# Shaping a nanobody against CdiI-2

The nanobody covers a patch of β-strands on CdiI-2, an immunity protein from Burkholderia, along with the bordering loops and a bit of helix. This surface mixes aromatic and aliphatic side chains with polar and charged ones.

Target sequence: MAIDLFCYLSIDRGAAESDLNKIRSNHSELFEGKFLISPVRDADFSLKEIAAEHGLVAESFFLVSLNDKNSADLIPIVSKILVDGFNGGAILILQDNEYRR

Starting nanobody: EVQLVESGGGVVQPGRSLRLSCAASGFTVSDRAMHWVRQAPGKGLEWIGNIDSGGNTHYNPSLKSLVTISRDDSTNTLYLQMNSLRAEDTAIYYCARGFGKGSFPYLDLIYSWGKGTLVTVSS

A model of the two together, with the target as the first chain:
Amino acid sequence: MAIDLFCYLSIDRGAAESDLNKIRSNHSELFEGKFLISPVRDADFSLKEIAAEHGLVAESFFLVSLNDKNSADLIPIVSKILVDGFNGGAILILQDNEYRR
Amino acid sequence: EVQLVESGGGVVQPGRSLRLSCAASGFTVSDRAMHWVRQAPGKGLEWIGNIDSGGNTHYNPSLKSLVTISRDDSTNTLYLQMNSLRAEDTAIYYCARGFGKGSFPYLDLIYSWGKGTLVTVSS
């Protein structure tokens, strides 16, 4: 069972990557085997369109994917860590590209 | 350990067809988006297409009429069928595993790569 967290951010790619690297370091036991985090990318037109449907003007995007199926119960914890971890901007997290928080 | 091993490359005459295989181990191919990407000599990476976890395929518009991606879940194998090959299709062909199950055409969302298989289209 694959579960993806679609993470849309109002801050730019560089700022987002910097914050994400700190999150990754501070929570390494989660992100070294249980969840995979993609690189941050600039939000293209398609990604901006999806985020706009949920009220966010996205500048950047990354993906968090469940890697260890036994860790699905940790998704609420991972979501909270991500929500709390970005400075100066808003984050929208959609599970499997649907709204779930 | 995640491994992706491509096979089926070689020298083929223009106009012919070729099918490449990608044997996957360490994960289930239907749990992730799986991609084919190629790199012609002296060129950058070119995304060919993918198949998402639900079995839906998506293609680079410039290649859509020439390629078909399929998956055999019983053998954990990804395929690329290429038709009407031309000299410009000479490249190293890679299969690749996405970070998630979604079918994004973003190469920076590729988690792991195979070693590649060389296809040379030459008379």

All structures and binding outcomes here are computed by a model rather than measured. Residues are numbered sequentially along each chain, without an antibody numbering scheme. Every mutation is in the binder and is made on the current lead, the best design so far.

## 1. p.Phe99Ser

The binder's Phe99, in CDR3, lies against target Leu36, Ile37, Ser38 and Pro39, and its backbone hydrogen-bonds to target Ser65. Would you expect p.Phe99Ser to help this binder engage the target?

No, it should hinder engagement severely, and Phe99 stays. The variant cannot be placed reliably on the target, probably because serine is too small to cover the stretch under the ring.

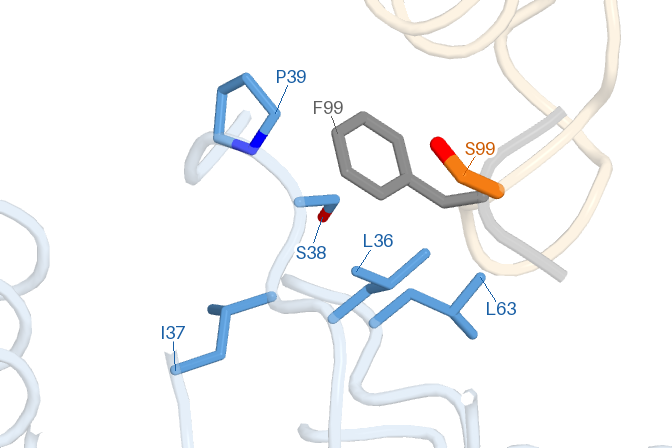
The p.Phe99Ser variant is laid onto the earlier pose, with the old side chain gray, the new one orange, and target Leu36 to Pro39 and Leu63 blue. These views use one predicted model apiece and draw its polar contacts as dashes; the discussion ignores those that don't recur across predictions.

## 2. p.Gly102Ser

The binder's Gly102, in CDR3, hydrogen-bonds through its backbone to target Asp4. Could p.Gly102Ser give a tighter predicted hold?

Yes, the modelled hold is tighter, and this variant becomes the current lead. Serine keeps the backbone bond, adds its own to Asp4 and rests against target Phe6, while binder Arg32 gains a hydrogen bond to target Ser65. A small hydroxyl donor seems well suited to the nearby carboxylate.

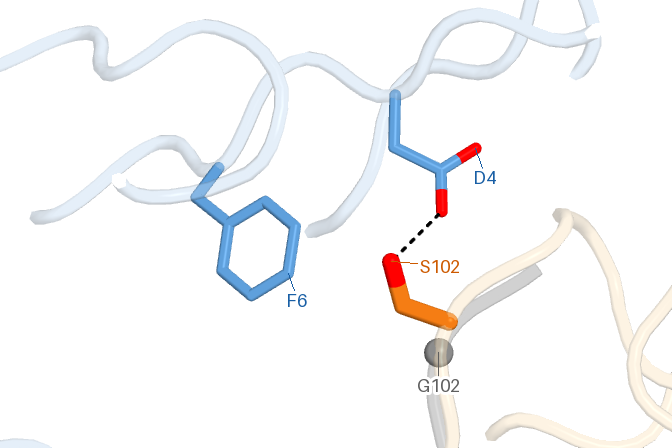
The p.Gly102Ser mutation appears with target Asp4 and Phe6.

## 3. p.Phe99Tyr

The binder's Phe99 covers target Leu36 to Pro39, with a backbone bond to target Ser65. Does p.Phe99Tyr give better predicted affinity than the current lead has?

Yes, computed affinity improves, and Tyr99 is carried forward with Ser102. Tyrosine preserves the aromatic ring and touches the same residues. Its hydroxyl shows no new bond, so the contacts do not explain the gain.

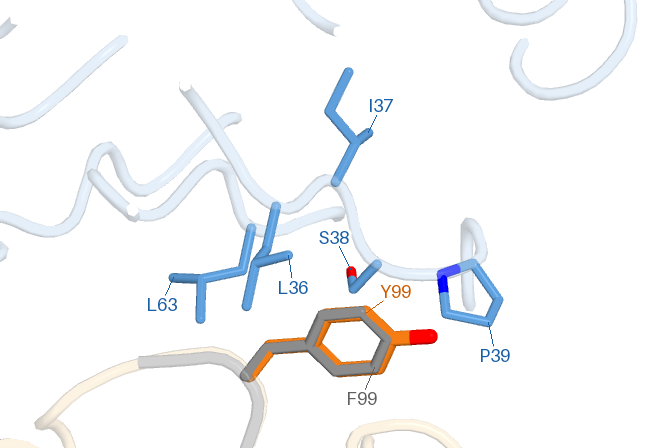
Target Leu36 to Pro39 and Leu63 are drawn around p.Phe99Tyr.

## 4. p.Gly100Ala

The binder's Gly100, in CDR3, only grazes target Asp4, Leu63 and Ser65. Put plainly, does p.Gly100Ala help or harm predicted binding?

It harms predicted binding greatly, so Gly100 stays. Alanine meets Leu63, but binder Phe104 loses that contact, binder Ser102 leaves target Phe6, and binder Lys101 loses its hydrogen bond to the backbone of target Ala2. Even a methyl group appears to disturb how the loop sits.

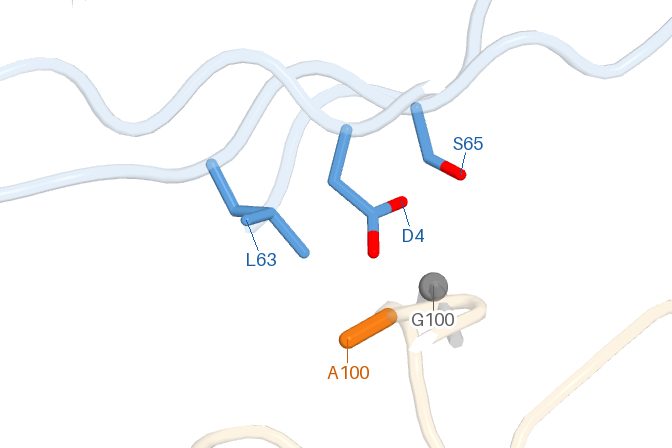
The p.Gly100Ala mutation appears with target Asp4, Leu63 and Ser65.

## 5. p.Tyr106Met

The binder's Tyr106, in CDR3, nestles against target Arg41, Asp44 and Leu47 and hydrogen-bonds to Asp44. Would you expect p.Tyr106Met to help engagement?

No, it should be a major hindrance, and the current lead stands. No dependable bound arrangement emerges. Methionine is hydrophobic, but presumably cannot replace a flat ring tipped with a hydrogen-bond donor.

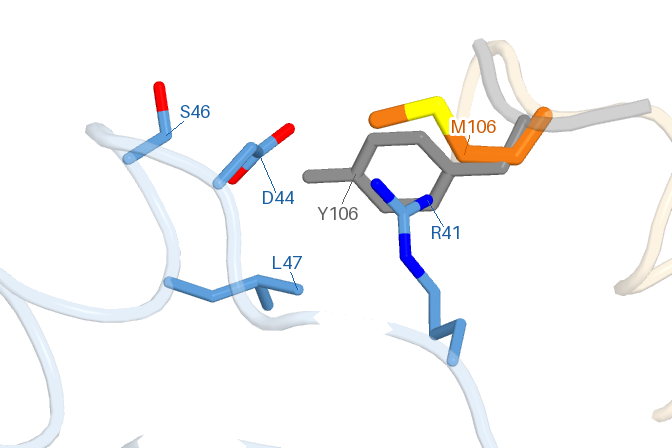
Target Arg41, Asp44, Ser46 and Leu47 are drawn around p.Tyr106Met.

## 6. p.Asp31Phe

The binder's Asp31, in CDR1, forms a salt bridge with target Lys69 in the starting design, but only brushes target Ala2 in the current lead. Could p.Asp31Phe tighten the modelled hold?

No, the predicted hold is looser, and Asp31 stays. Phenylalanine also just brushes Ala2, so these contacts do not explain the drop. Losing a negative charge near Lys69 may contribute.

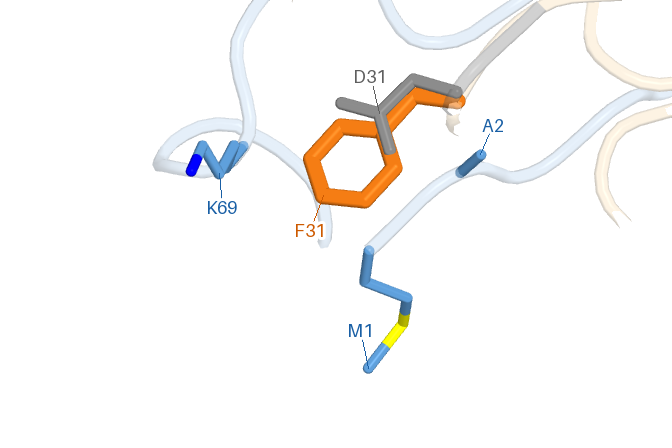
The p.Asp31Phe mutation appears with target Met1, Ala2 and Lys69.

## 7. p.Leu109Ser

The binder's Leu109, in CDR3, leans on target Arg41. Does p.Leu109Ser give better computed affinity than the current lead has?

No, predicted affinity is much poorer, and the mutation is dropped. The binder's position on the target becomes uncertain. Serine probably lacks the nonpolar bulk to lie along the arginine side chain.

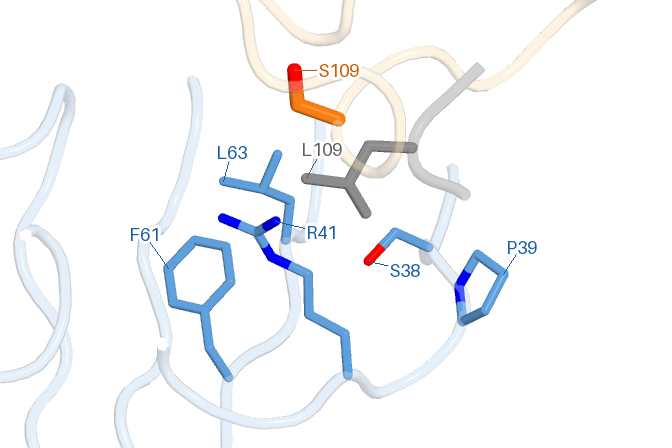
Target Ser38, Pro39, Arg41, Phe61 and Leu63 are drawn around p.Leu109Ser.

## 8. p.Tyr106Gln

The binder's Tyr106 touches target Arg41 and Leu47 and both touches and hydrogen-bonds to target Asp44. Does p.Tyr106Gln help or harm modelled binding?

It is predicted to do great harm, so Tyr106 remains. The model settles on no trustworthy complex. Glutamine can donate hydrogen bonds, which suggests that polarity is not enough without tyrosine's reach and ring.

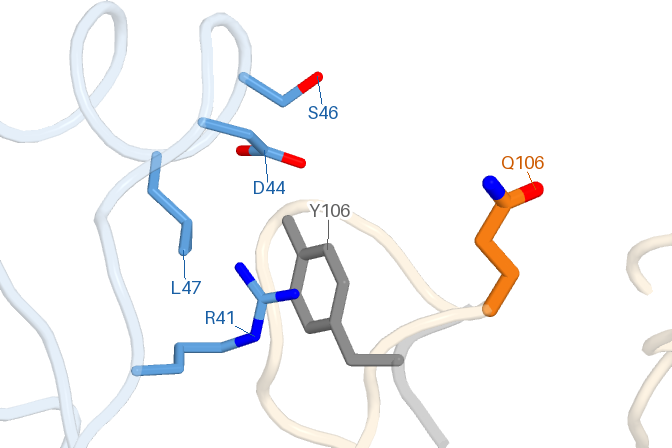
The p.Tyr106Gln variant is overlaid on the earlier pose beside target Arg41, Asp44 and Leu47.

## 9. p.Arg32Leu

The binder's Arg32, in CDR1, hydrogen-bonds to the target at Ser65, Asn67 and the backbone of Leu66. Would you expect p.Arg32Leu to help the binder engage?

No, it should hinder engagement badly, and Arg32 is kept. Leucine makes no lasting contact with the target. It is shorter and has no side-chain donors, so it likely leaves this polar patch without a partner.

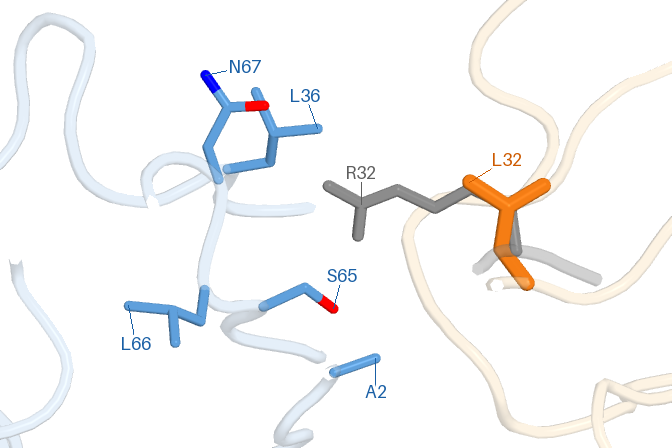
The p.Arg32Leu mutation appears with target Ala2, Leu36, Ser65, Leu66 and Asn67.

## 10. p.Tyr99Thr

The binder's Tyr99 spans target Leu36 to Pro39, its backbone bonded to target Ser65. Could p.Tyr99Thr give a tighter computed hold?

No, a far looser hold is predicted, and Tyr99 stays. As with serine here, no reliable placement results. Both small residues carry a hydroxyl, so the aromatic ring looks like the feature that matters most.

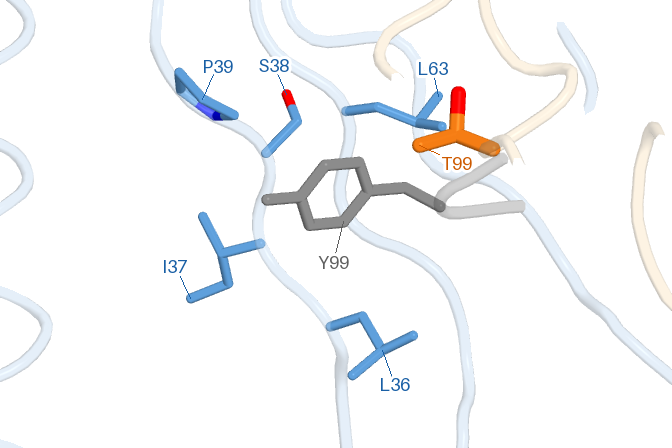
The p.Tyr99Thr variant is laid onto the earlier pose beside target Leu36 to Pro39.

## 11. p.Gly100Arg

The binder's Gly100 skims target Asp4, Leu63 and Ser65. Does p.Gly100Arg improve on the current lead's predicted affinity?

No, computed affinity falls steeply, and glycine is retained. How the variant would sit is unresolved. Arginine could in principle pair with Asp4, but there is probably no room for it where even alanine disrupts neighboring contacts.

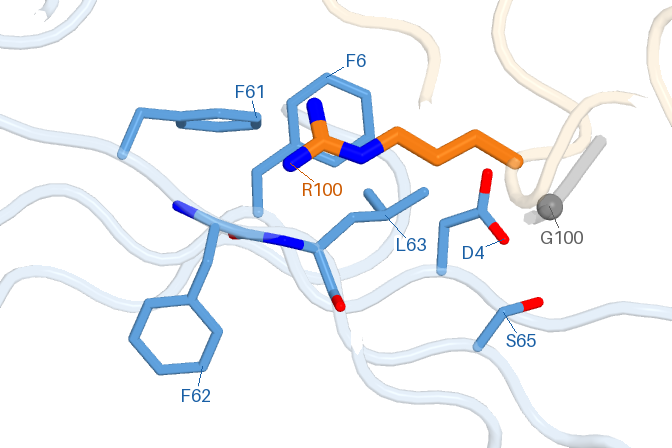
The p.Gly100Arg variant is overlaid on the earlier pose near target Asp4, Phe6, Leu63 and Ser65.

## 12. p.Asp108Gly

The binder's Asp108, in CDR3, rests against target Arg41 and forms a salt bridge with it. In plain terms, does p.Asp108Gly help or harm predicted binding?

It harms modelled binding severely, so Asp108 stays. No convincing complex is found. Glycine removes the charge that complements Arg41, and its flexibility may also unsettle the loop.

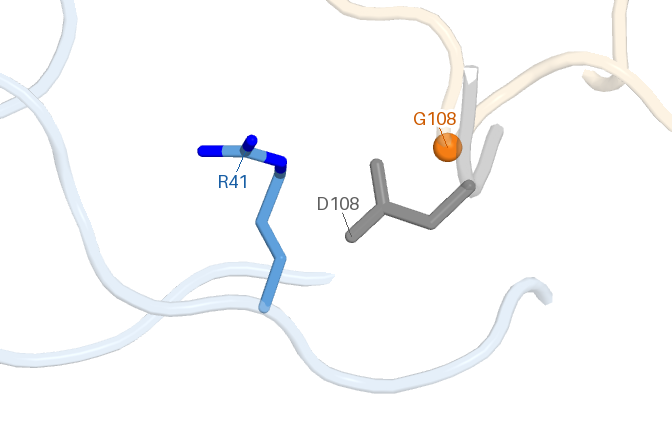
The p.Asp108Gly variant is laid onto the earlier pose beside target Arg41.

## 13. p.Tyr106Glu

The binder's Tyr106 sits among target Arg41, Asp44 and Leu47, hydrogen-bonded to Asp44. Would you expect p.Tyr106Glu to aid engagement?

No, engagement should suffer greatly, and the current lead is unchanged. The bound geometry is uncertain. Glutamate might attract Arg41, but it gives up the ring and would probably repel Asp44.

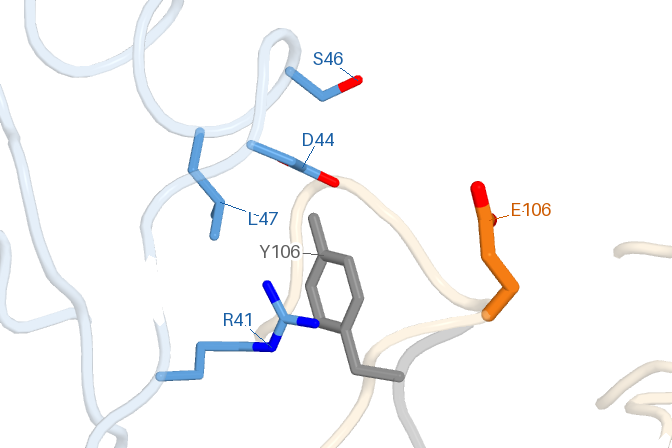
The p.Tyr106Glu variant is overlaid on the earlier pose near target Arg41, Asp44 and Leu47.

## 14. p.Phe104Val

The binder's Phe104, in CDR3, sits on a hydrophobic patch formed by target Phe6, Phe61 and Leu63. Could p.Phe104Val tighten the predicted hold?

No, the modelled hold stays similar, and the current lead keeps Phe104. Valine reaches only Phe6, but binder Leu109 picks up target Pro39 and Phe61. Target Ser65 trades its hydrogen bonds with binder Arg32 and Tyr99 for one with the backbone of binder Gly100. These rearrangements may offset the smaller side chain.

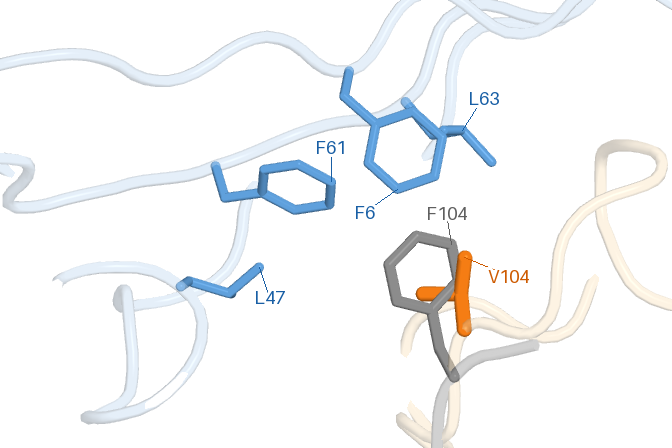
Target Phe6, Leu47, Phe61 and Leu63 are drawn around p.Phe104Val.

## 15. p.Leu109Phe

In the current lead, the binder's Leu109 lies against target Arg41. Does p.Leu109Phe give better predicted affinity?

Yes, computed affinity is better, and Phe109 joins Tyr99 and Ser102 in the current lead. The ring keeps the Arg41 contact and extends to target Ser38, Pro39 and Phe61. Binder Asp108 no longer presses against Arg41, though their salt bridge survives. The broader side chain probably fills space that leucine leaves open.

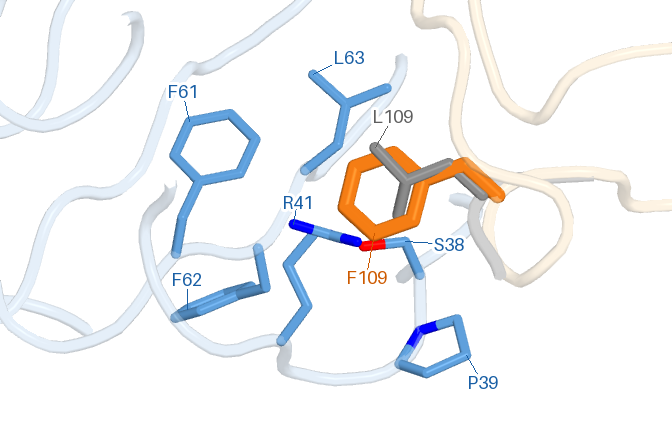
The p.Leu109Phe mutation appears with target Ser38, Pro39, Arg41 and Phe61 to Leu63.

## 16. p.Ser102Val

The binder's Ser102 touches target Phe6 and hydrogen-bonds to target Asp4 through both backbone and side chain. Does p.Ser102Val help or harm computed binding?

It harms predicted binding heavily, so Ser102 stays. Valine still touches Phe6 but loses the bonds to Asp4. Since glycine keeps the backbone bond without any hydroxyl, valine's branched bulk may be pushing the backbone out of position.

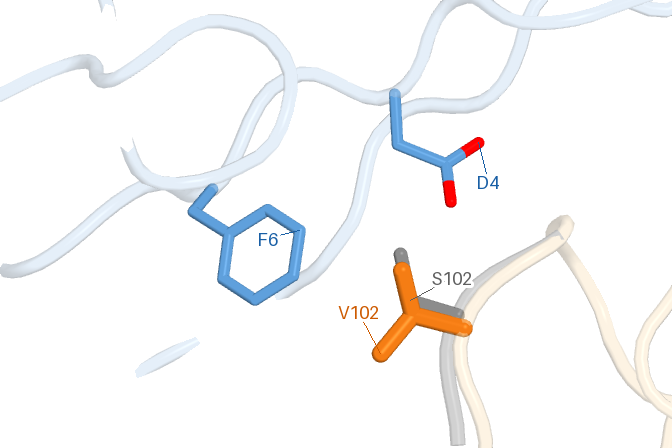
Target Asp4 and Phe6 are drawn beside p.Ser102Val.

## 17. p.Gly100Tyr

The binder's Gly100 has only glancing contact with target Asp4, Leu63 and Ser65. Would you expect p.Gly100Tyr to help the binder engage?

No, it should strongly hinder engagement, and Gly100 remains. The variant finds no well-defined place on the target. Together with alanine and arginine, this suggests a tight space or a backbone shape that favors glycine.

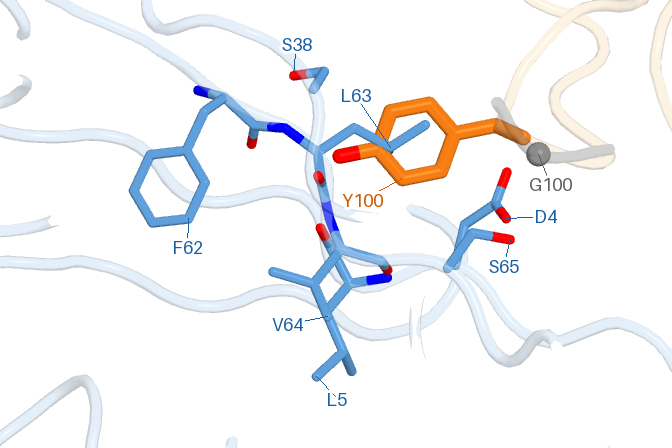
The p.Gly100Tyr variant is laid onto the earlier pose near target Asp4, Ser38, Leu63 and Ser65.

## 18. p.Phe109Trp

The binder's Phe109 fits against target Ser38, Pro39, Arg41 and Phe61. Could p.Phe109Trp give a tighter modelled hold?

No, the predicted hold is looser, and Phe109 stays. Tryptophan keeps those contacts, adds target Phe62 and Leu63, and hydrogen-bonds to the Pro39 backbone. However, binder Phe104 loses Leu63, binder Tyr106 loses its bond to target Asp44, and target Asn67 switches its hydrogen bond from binder Arg32 to binder Arg97. The larger ring seems to gain contacts at its neighbors' expense.

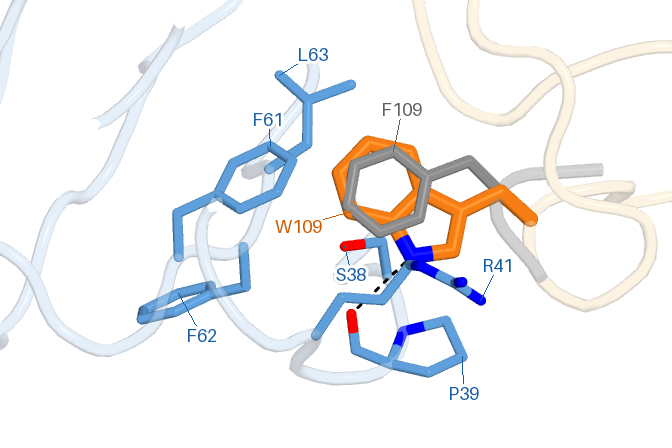
Target Ser38, Pro39, Arg41 and Phe61 to Leu63 are drawn around p.Phe109Trp.

## 19. p.Phe104Trp

The binder's Phe104 rests on target Phe6, Phe61 and Leu63. Does p.Phe104Trp give better predicted affinity than the current lead has?

No, computed affinity is far poorer, and Phe104 is kept. Tryptophan retains Phe6 and Phe61 but exchanges Leu63 for target Leu47, while binder Ser102 loses its side-chain bond to target Asp4. As valine is tolerated here, excess bulk is the likely problem.

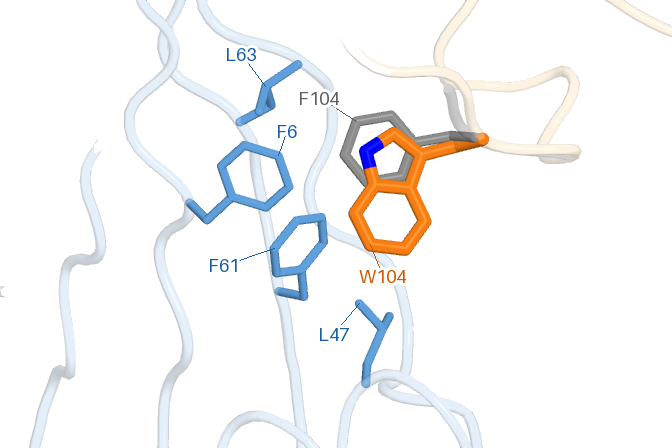
The p.Phe104Trp mutation appears with target Phe6, Leu47, Phe61 and Leu63.

## Which design ranks highest?

The best design combines p.Phe99Tyr, p.Gly102Ser and p.Leu109Phe, all in CDR3. Its predicted binding is far better than that of the starting nanobody, and its interface is modelled with confidence.

Final nanobody: EVQLVESGGGVVQPGRSLRLSCAASGFTVSDRAMHWVRQAPGKGLEWIGNIDSGGNTHYNPSLKSLVTISRDDSTNTLYLQMNSLRAEDTAIYYCARGYGKSSFPYLDFIYSWGKGTLVTVSS

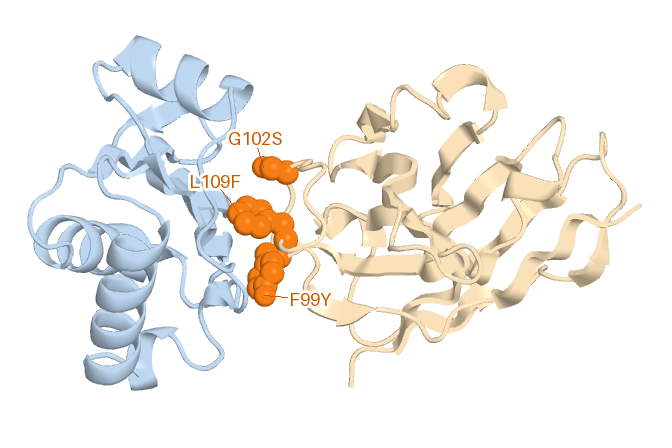
The whole final complex shows the target in pale blue and the binder in pale orange, with the side chains from p.Phe99Tyr, p.Gly102Ser and p.Leu109Phe as orange spheres.

## What does this target want from a binder?

The predictions favor an interface carried mainly by CDR3, with aromatic rings matched to their sites. Binder position 99 suits tyrosine, ahead of phenylalanine, over target Leu36 to Pro39. Position 106 suits tyrosine beside target Arg41, Asp44 and Leu47, and position 109 suits phenylalanine reaching target Pro39 and Phe61. At position 104, phenylalanine and valine fare about equally against the patch around target Phe6.

They also favor specific polar partners: binder Ser102 for target Asp4, binder Asp108 for target Arg41, and binder Arg32 for target Ser65 to Asn67. In the final model, binder Asp31 and Lys101 form salt bridges with target Lys69 and Asp96, respectively, and binder Tyr111 touches target Leu36, although no variant tests positions 101 or 111.

On the binder, the predictions argue against replacing Gly100, removing the rings at 99 or 106, dropping the charges at 31, 32 or 108, and placing valine at 102, serine at 109, or tryptophan at 104 or 109. Added bulk appears to pay only where it fills open space and leaves the surrounding hydrogen bonds intact.